# Changes to a nanobody directed at the DNA polymerase V autoproteolytic subunit

The target is the autoproteolytic subunit of bacterial translesion error-prone DNA polymerase V.

Target sequence: MTDKPESDDFPPLMASSVMAGFPSPAEQYIDTKLDLNRLLAPHAAATFFVRASGDSMTGVGIHSGDILVVDRSLEAVDGSIVIAAVDNDFTVKRLRKTPRRICLESANPEFADIELSSESELRLFGVVTAVIHRFVRLK

Starting nanobody, numbered sequentially: QLQLVESGGGLVQAGGSLRLSCTASGSTVIMGWFRQGPGKEREFVAYILVPLDETYYADSVKGRFTISRDNAKNTLYLQMNSLKSEDTAVYYCAAVSPYDVEKQVWGKGTRVTVSS

Folding the sequences together gives this model.
């Protein structure tokens, strides 16, 4: 079965009020139902989820235990948050890719960046496109 | 916690084949093989990105080694063909849990010796 639920099965995304005399946000907003799969995984065949650990990326809102949405179809560019391996170690970091330098930056000043030596191998496993941070643990 | 158990190592003549196995005790998002030869540092061999069934190989083994897995047995395989003496090493299974992406777990290793 490949059919998706109809849109009326999804919870609504509430829109802003309309300014008088202008098109409303609702008129520019052609779908008032929120399908989280479409929002978070538009490239479902190239998307997977993992949990982050540690504090090295708190500056971009990633906290230990958060669910990361990872998309393999995206090209990682300067500033992308990526799942990567350097040599034998996996990590979540910001890719810094400038003409002068390629490195993996932490988003927390208490954590060191990972500098790439000429002998290091950088492997990218995908671009982190979203973070799901839950305040309440649902059973 | 995630545990990995390797098997399948042994003595084989150059040009021969071996198949390594690694059984995982829990869910994985990335599984792979690394090896450490005598007097050398541990090096990457191959891995599979489990949710997307995508494989990656070190250049030194491309075309000779094949990584695969059996979901029903939760077991990772490394089929090693056309073995060379430089393939002699302890082979380690490694995996990353989907519940802690920065925590890599290692097996105890299985020894492969390729004789001339």
């Amino acid at each position: 079965m490949t059919d998706k639920p109809e849109s009326d099965d999804f919870p609504p995304l509430m829109a802003s009020s309309v300014m008088a005399g202008f098109p409303s946000p609702a008129e520019q907003y052609i779908d008032t139902k929120l399908d989280l799969n479409r929002l978070l995984a538009p490239h479902a065949a190239a998307t997977f989820f993992v949990r982050a650990s540690g504090d090295s990326m708190t500056g971009v809102g990633i906290h230990s235990g958060d669910i990361l949405v990872v998309d393999r179809s995206l090209e990682a560019v300067d500033g992308s948050i990526v799942i990567a391996a350097v040599d034998n170690d996996f990590t979540v970091k910001r890719l810094r890719k400038t003409p002068r330098r390629i490195c993996l930056e932490s988003a927390n000043p208490e954590f060191a960046d990972i500098e790439l030596s000429s002998e290091s191998e950088l492997r990218l496993f995908g671009v982190v496109t979203a973070v799901i941070h839950r305040f309440v643990r649902l059973k | 916690q995630l545990q990995l158990v390797e098997s399948g190592g042994g003595l084989v003549q150059a040009g021969g084949s071996l198949r390594l196995s690694c059984t995982a005790s829990g869910s994985t998002v990335i599984m792979g093989w690394f090896r450490q030869g005598p007097g050398k540092e541990r090096e990457f061999v191959a891995y599979i990105l489990v949710p997307l069934d995508e494989t990656y190989y070190a250049d030194s083994v491309k075309g000779r080694f094949t990584i695969s897995r059996d979901n029903a047995k939760n077991t990772l395989y490394l089929q090693m063909n056309s073995l060379k003496s430089e393939d002699t090493a302890v082979y380690y299974c490694a995996a990353v849990s989907p519940y802690d992406v920065e925590k890599q777990v290692w097996g105890k290793g299985t020894r492969v010796t390729v004789s001339s």

All structures and effects on binding are computed predictions, not measurements.

## 1. I30F and E102T

If we introduce I30F and E102T into the starting nanobody, our initial reference, we see far looser predicted binding. Originally, I30 rests against target F90 and F125, while E102 hydrogen-bonds to target T91 and the V92 backbone and pairs with K93. The mutant cannot be placed reliably, so neither change can be singled out.

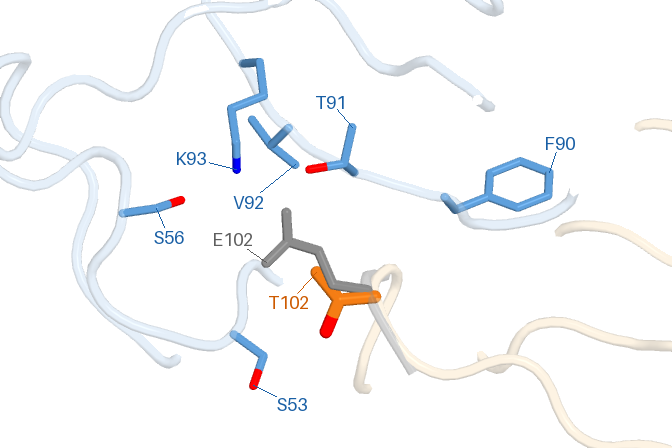
E102T near target T91, V92 and K93, with the old side chain gray, the new one orange and target residues blue. These views use one predicted model apiece and draw its polar contacts as dashes; a bond that most other predictions lack is treated as absent in the text.

## 2. L52F and K103R

As modeled, L52F with K103R is a non-event for binding. Phenylalanine keeps leucine's contacts with target A46, F48 and R72 and adds A45 and T47. Neither residue at binder position 103 engages the target steadily, and E102 loses its hydrogen bond to target T91. The reference stands.

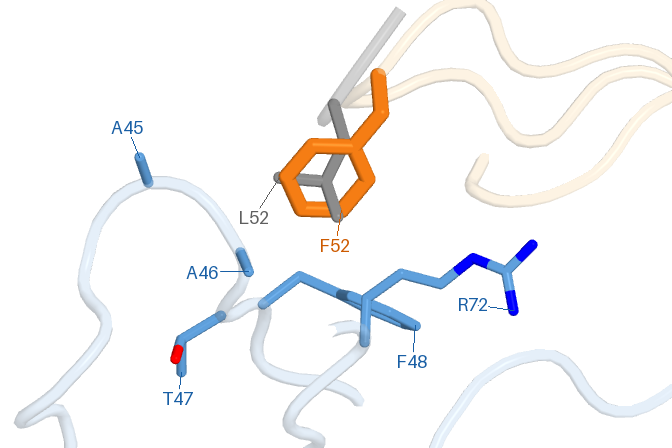
L52F beside target A45, A46, T47, F48 and R72.

## 3. L52F

What is modeled here is L52F alone, and it appears to leave binding essentially unaffected. The ring again reaches target A45 and T47, suggesting that covering more of this patch is not sufficient by itself. The change is not kept.

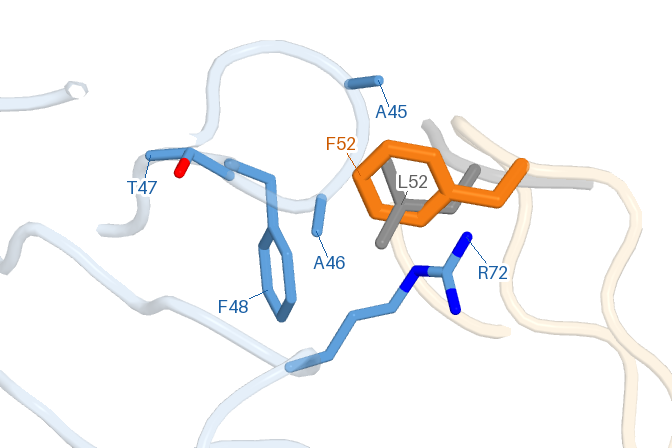
L52F with target residues A45 to F48 and R72.

## 4. Y47E

The Y47E mutant's affinity is estimated to be close to that of the reference, which is retained. Tyrosine lies against target R123 and F125; glutamate still touches F125 and forms a salt bridge with R123. Charge pairing may compensate for the missing ring.

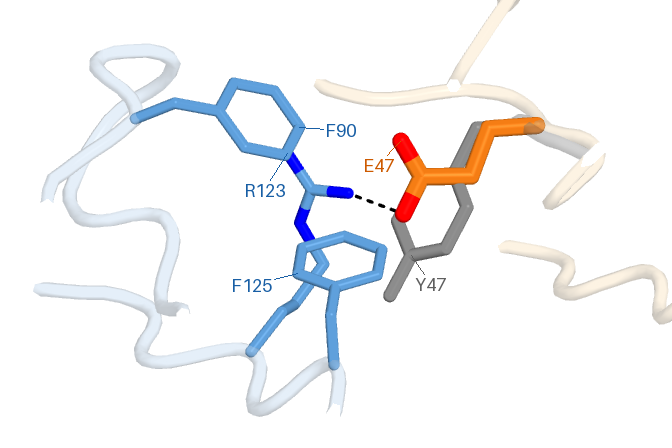
Y47E near target F90, R123 and F125.

## 5. L52F and Y99E

When it comes to L52F with Y99E, predicted binding gets better. F52 spreads over target A45 to F48 and R72, and E99 forms a salt bridge with target R51, which tyrosine only grazes. Since L52F alone is neutral, the charge pair probably contributes in this background. This mutant becomes the reference.

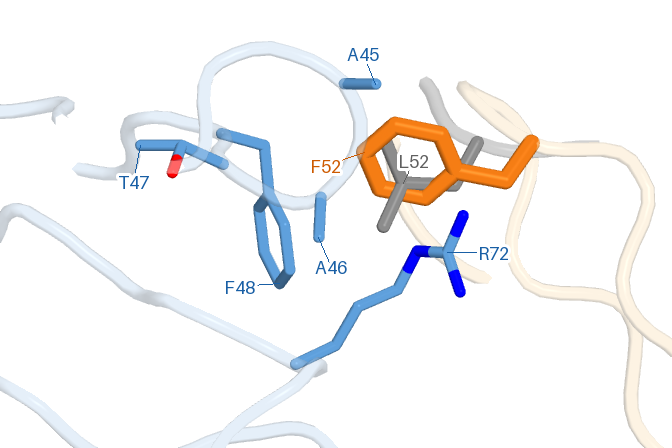
L52F against target A45, A46, T47, F48 and R72.

## 6. P98A and E99M

If we introduce P98A and E99M, we expect looser binding. Alanine preserves proline's backbone hydrogen bond with target R51, but methionine replaces the R51 salt bridge with simple packing. Binder E102 also loses its hold on target T91 and the V92 backbone, perhaps because the loop shifts. Neither change is kept.

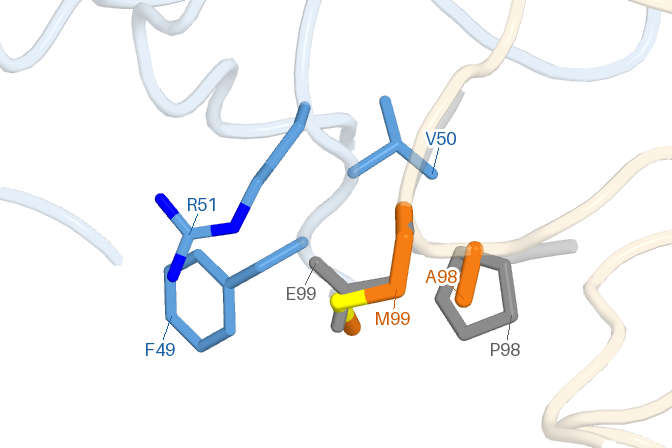
P98A and E99M beside target F49, V50 and R51.

## 7. L49F and V101I

By the prediction, L49F with V101I is a gain for binding. Binder F49 adds target F125 to leucine's contacts with F48 and R72. I101 keeps target V50 but loses I83 and the backbone bond to R51. Elsewhere, binder Y47 gains a hydrogen bond to target R123, and binder Y56 meets target F125. Aromatic packing may outweigh the losses, although neither change is isolated. Both enter the reference.

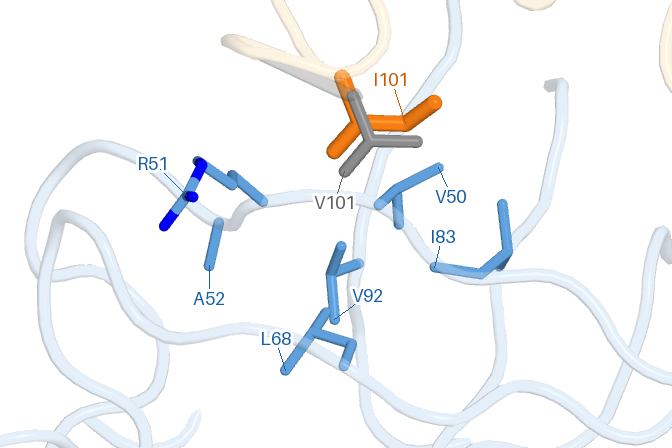
V101I among target V50, R51, I83 and V92.

## 8. F52G and V96I

The case modeled here is F52G with V96I, which appears to impair binding severely. F52 covers target A46, T47, F48 and R72, whereas glycine only brushes A45 and R72. I96 touches target F90 as valine does, while binder Y47 loses target R123. Removing the ring is a plausible cause, but I96 may contribute. Both are discarded.

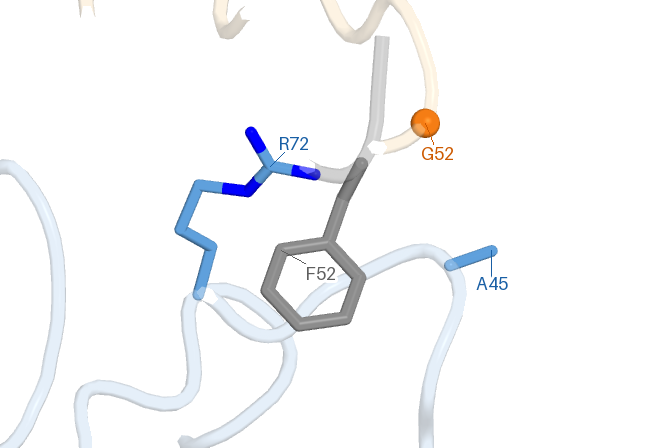
F52G near target A45 and R72, with the old binder superimposed on the new pose.

## 9. Y47V

The Y47V mutant's affinity is estimated to be far below that of the reference. Y47 contacts target N88, F90, R123 and F125 and hydrogen-bonds to R123; with valine, no dependable complex emerges. Given the earlier tolerance of glutamate, valine probably lacks the reach and polar tip to engage R123. Tyrosine stays.

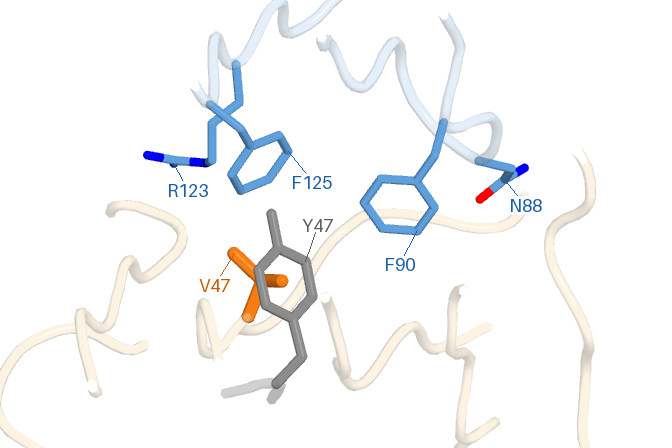
Y47V among target N88, F90, R123 and F125.

## 10. Q104K

With Q104K, computed binding gets better. In the reference, glutamine scarcely reaches target N88. Lysine hydrogen-bonds to the N88 backbone and forms a salt bridge with target D89, so a long, positive side chain seems to suit this acidic spot. The change joins the reference.

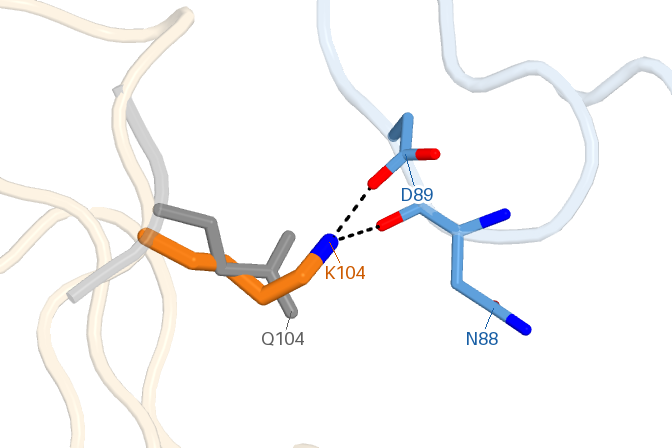
Q104K beside target N88 and D89.

## 11. E99Y

If we introduce E99Y, we see steady predicted binding. Tyrosine gives up the salt bridge to target R51 but still lies against that residue. The charge pair thus seems dispensable in this background, possibly because the ring now packs well enough to replace it. The reference keeps E99.

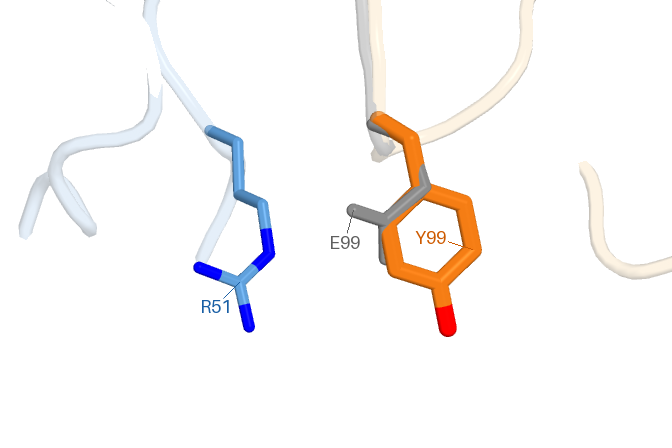
E99Y beside target R51.

## 12. E54D

As computed, E54D is a non-event for binding. The shorter acid maintains the salt bridge with target R72, although binder F49 loses contact with that arginine. Either acid length appears adequate, and E54 is retained.

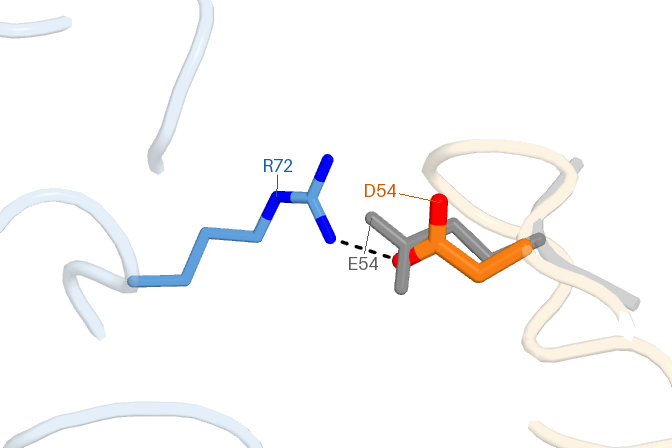
E54D beside target R72.

## 13. Y47T and E99S

What is modeled here is Y47T with E99S, and it appears to impair binding greatly. Threonine loses tyrosine's packing against target N88 and F125 and its hydrogen bond to R123. Serine forfeits the salt bridge with target R51 and hardly contacts it. The result resembles Y47V, suggesting that a short residue 47 is again costly, though serine may share responsibility. Neither is kept.

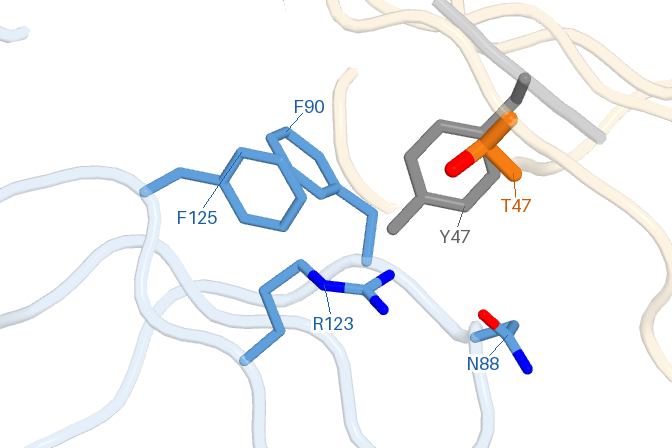
Y47T among target N88, F90, R123 and F125.

## 14. F52R and E102A

With F52R and E102A, affinity is estimated to be much lower than that of the reference, which stands. The mutant has no trustworthy placement, so any explanation is tentative. Alanine cannot reproduce glutamate's polar bonds to target T91, V92 and K93, and arginine would replace a well-packed ring with a positive charge beside target R72.

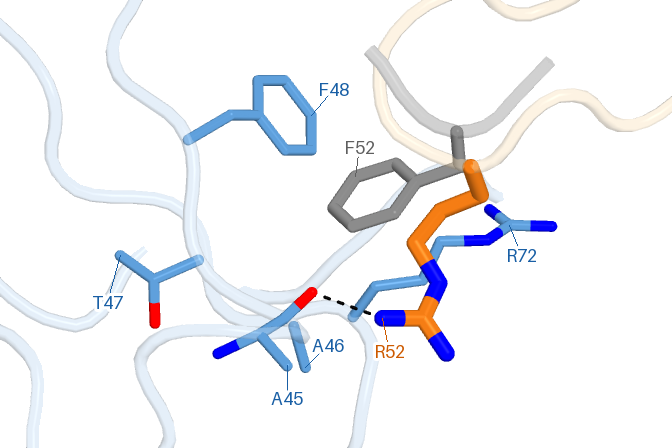
F52R near target A45, A46, F48 and R72.

## 15. F49P and E102Y

When it comes to F49P with E102Y, predicted binding gets far worse, and no reliable arrangement is found. Proline removes the ring that meets target F48, R72 and F125 and may distort the backbone. Tyrosine lacks the charge that pairs with target K93. Either could be responsible, and both are dropped.

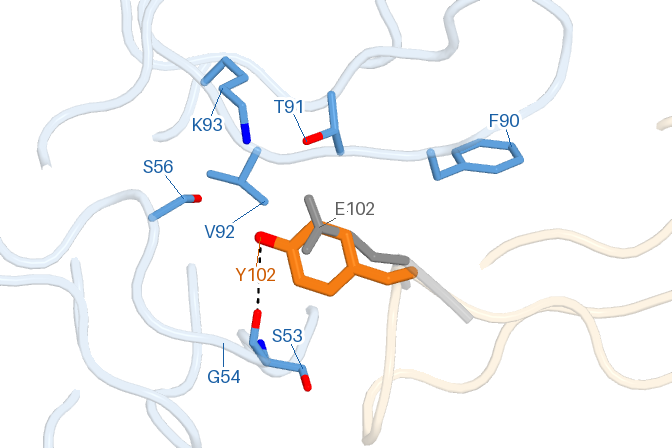
E102Y near target T91, V92 and K93.

## 16. F49M and Y56W

If we introduce F49M and Y56W, we expect looser binding. Methionine touches target F48, R72 and F125, as phenylalanine does; tryptophan keeps target F125 but trades R123 for R72. Binder Y47 loses its hydrogen bond to target R123, and binder P51 leaves target F48. Other contacts form, so the decline is not clearly explained. The reference is unchanged.

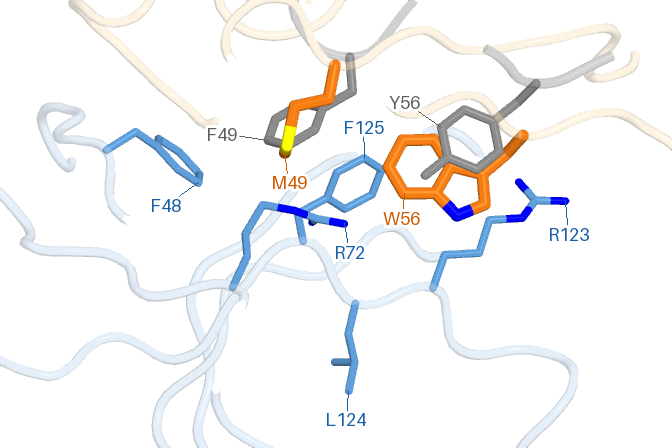
F49M and Y56W beside target F48, R72, R123 and F125.

## 17. F49L and F52G

By the prediction, F49L with F52G is a large loss for binding. Leucine retains target R72 and F125 but loses F48, and glycine gives up all steady contact, including target A45 and A46. Both mutants containing G52 fare very poorly, suggesting that this position needs a side chain. Neither change is adopted.

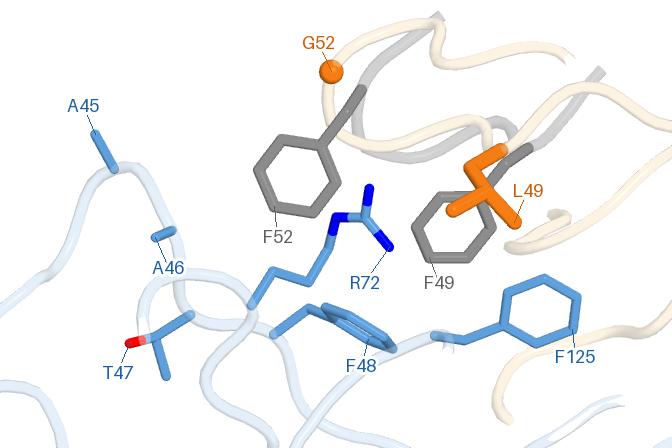
F49L and F52G near target A46, F48, R72 and F125.

## 18. F52D and I101W

Modeled together, F52D and I101W appear to leave binding about the same. Aspartate exchanges the ring's packing for a salt bridge with target R72. Tryptophan keeps target V50 and I83, loses V92, adds F90, T91 and F125, and gains hydrogen bonds to the R51 and T91 backbones. The changes may each be neutral or may offset one another. The reference is retained.

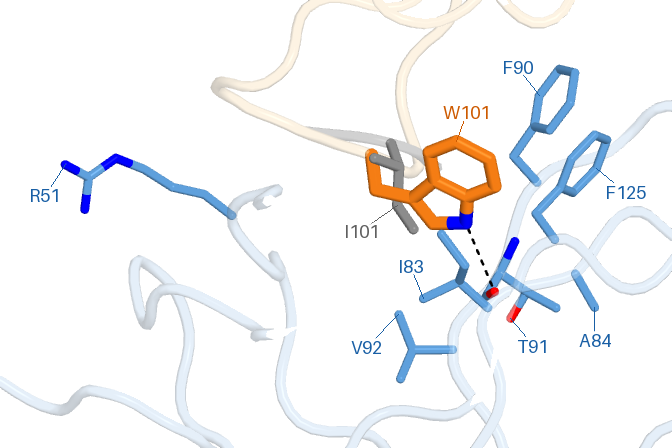
I101W among target R51, I83, F90, T91 and F125.

## The best design and what the target favors

The best design is mutant 10, carrying L49F, L52F, Y99E, V101I and Q104K. It is predicted to bind far better than the starting nanobody, with moderate confidence in the modeled interface.

Final sequence: QLQLVESGGGLVQAGGSLRLSCTASGSTVIMGWFRQGPGKEREFVAYIFVPFDETYYADSVKGRFTISRDNAKNTLYLQMNSLKSEDTAVYYCAAVSPEDIEKKVWGKGTRVTVSS

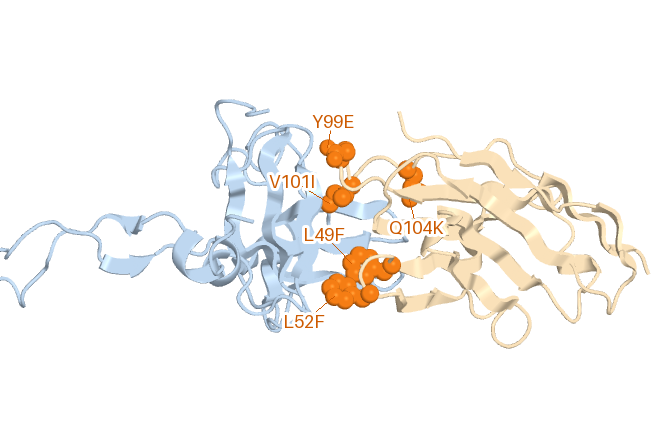
The final complex, with the target pale blue, the binder pale orange and side chains that differ from the start as orange spheres.

The predictions favor aromatic packing over target F48 and F125, supplied by binder Y47, F49, F52 and Y56, together with a hydrophobic residue 101 against target V50 and I83. Position 47 seems to need enough length and polarity to engage target R123, as tyrosine and glutamate do.

Around this core they favor complementary charges: an acid at binder 54 for target R72, glutamate at 102 for target K93 and the adjoining strand, and lysine at 104 for target D89. Facing target R51, binder position 99 accepts glutamate or tyrosine in the final background.

They disfavor short side chains at binder 47. Glycine at 52, proline at 49 and replacement of E102 also look best avoided, although that evidence comes only from paired changes. Added contact alone does not ensure better predicted binding.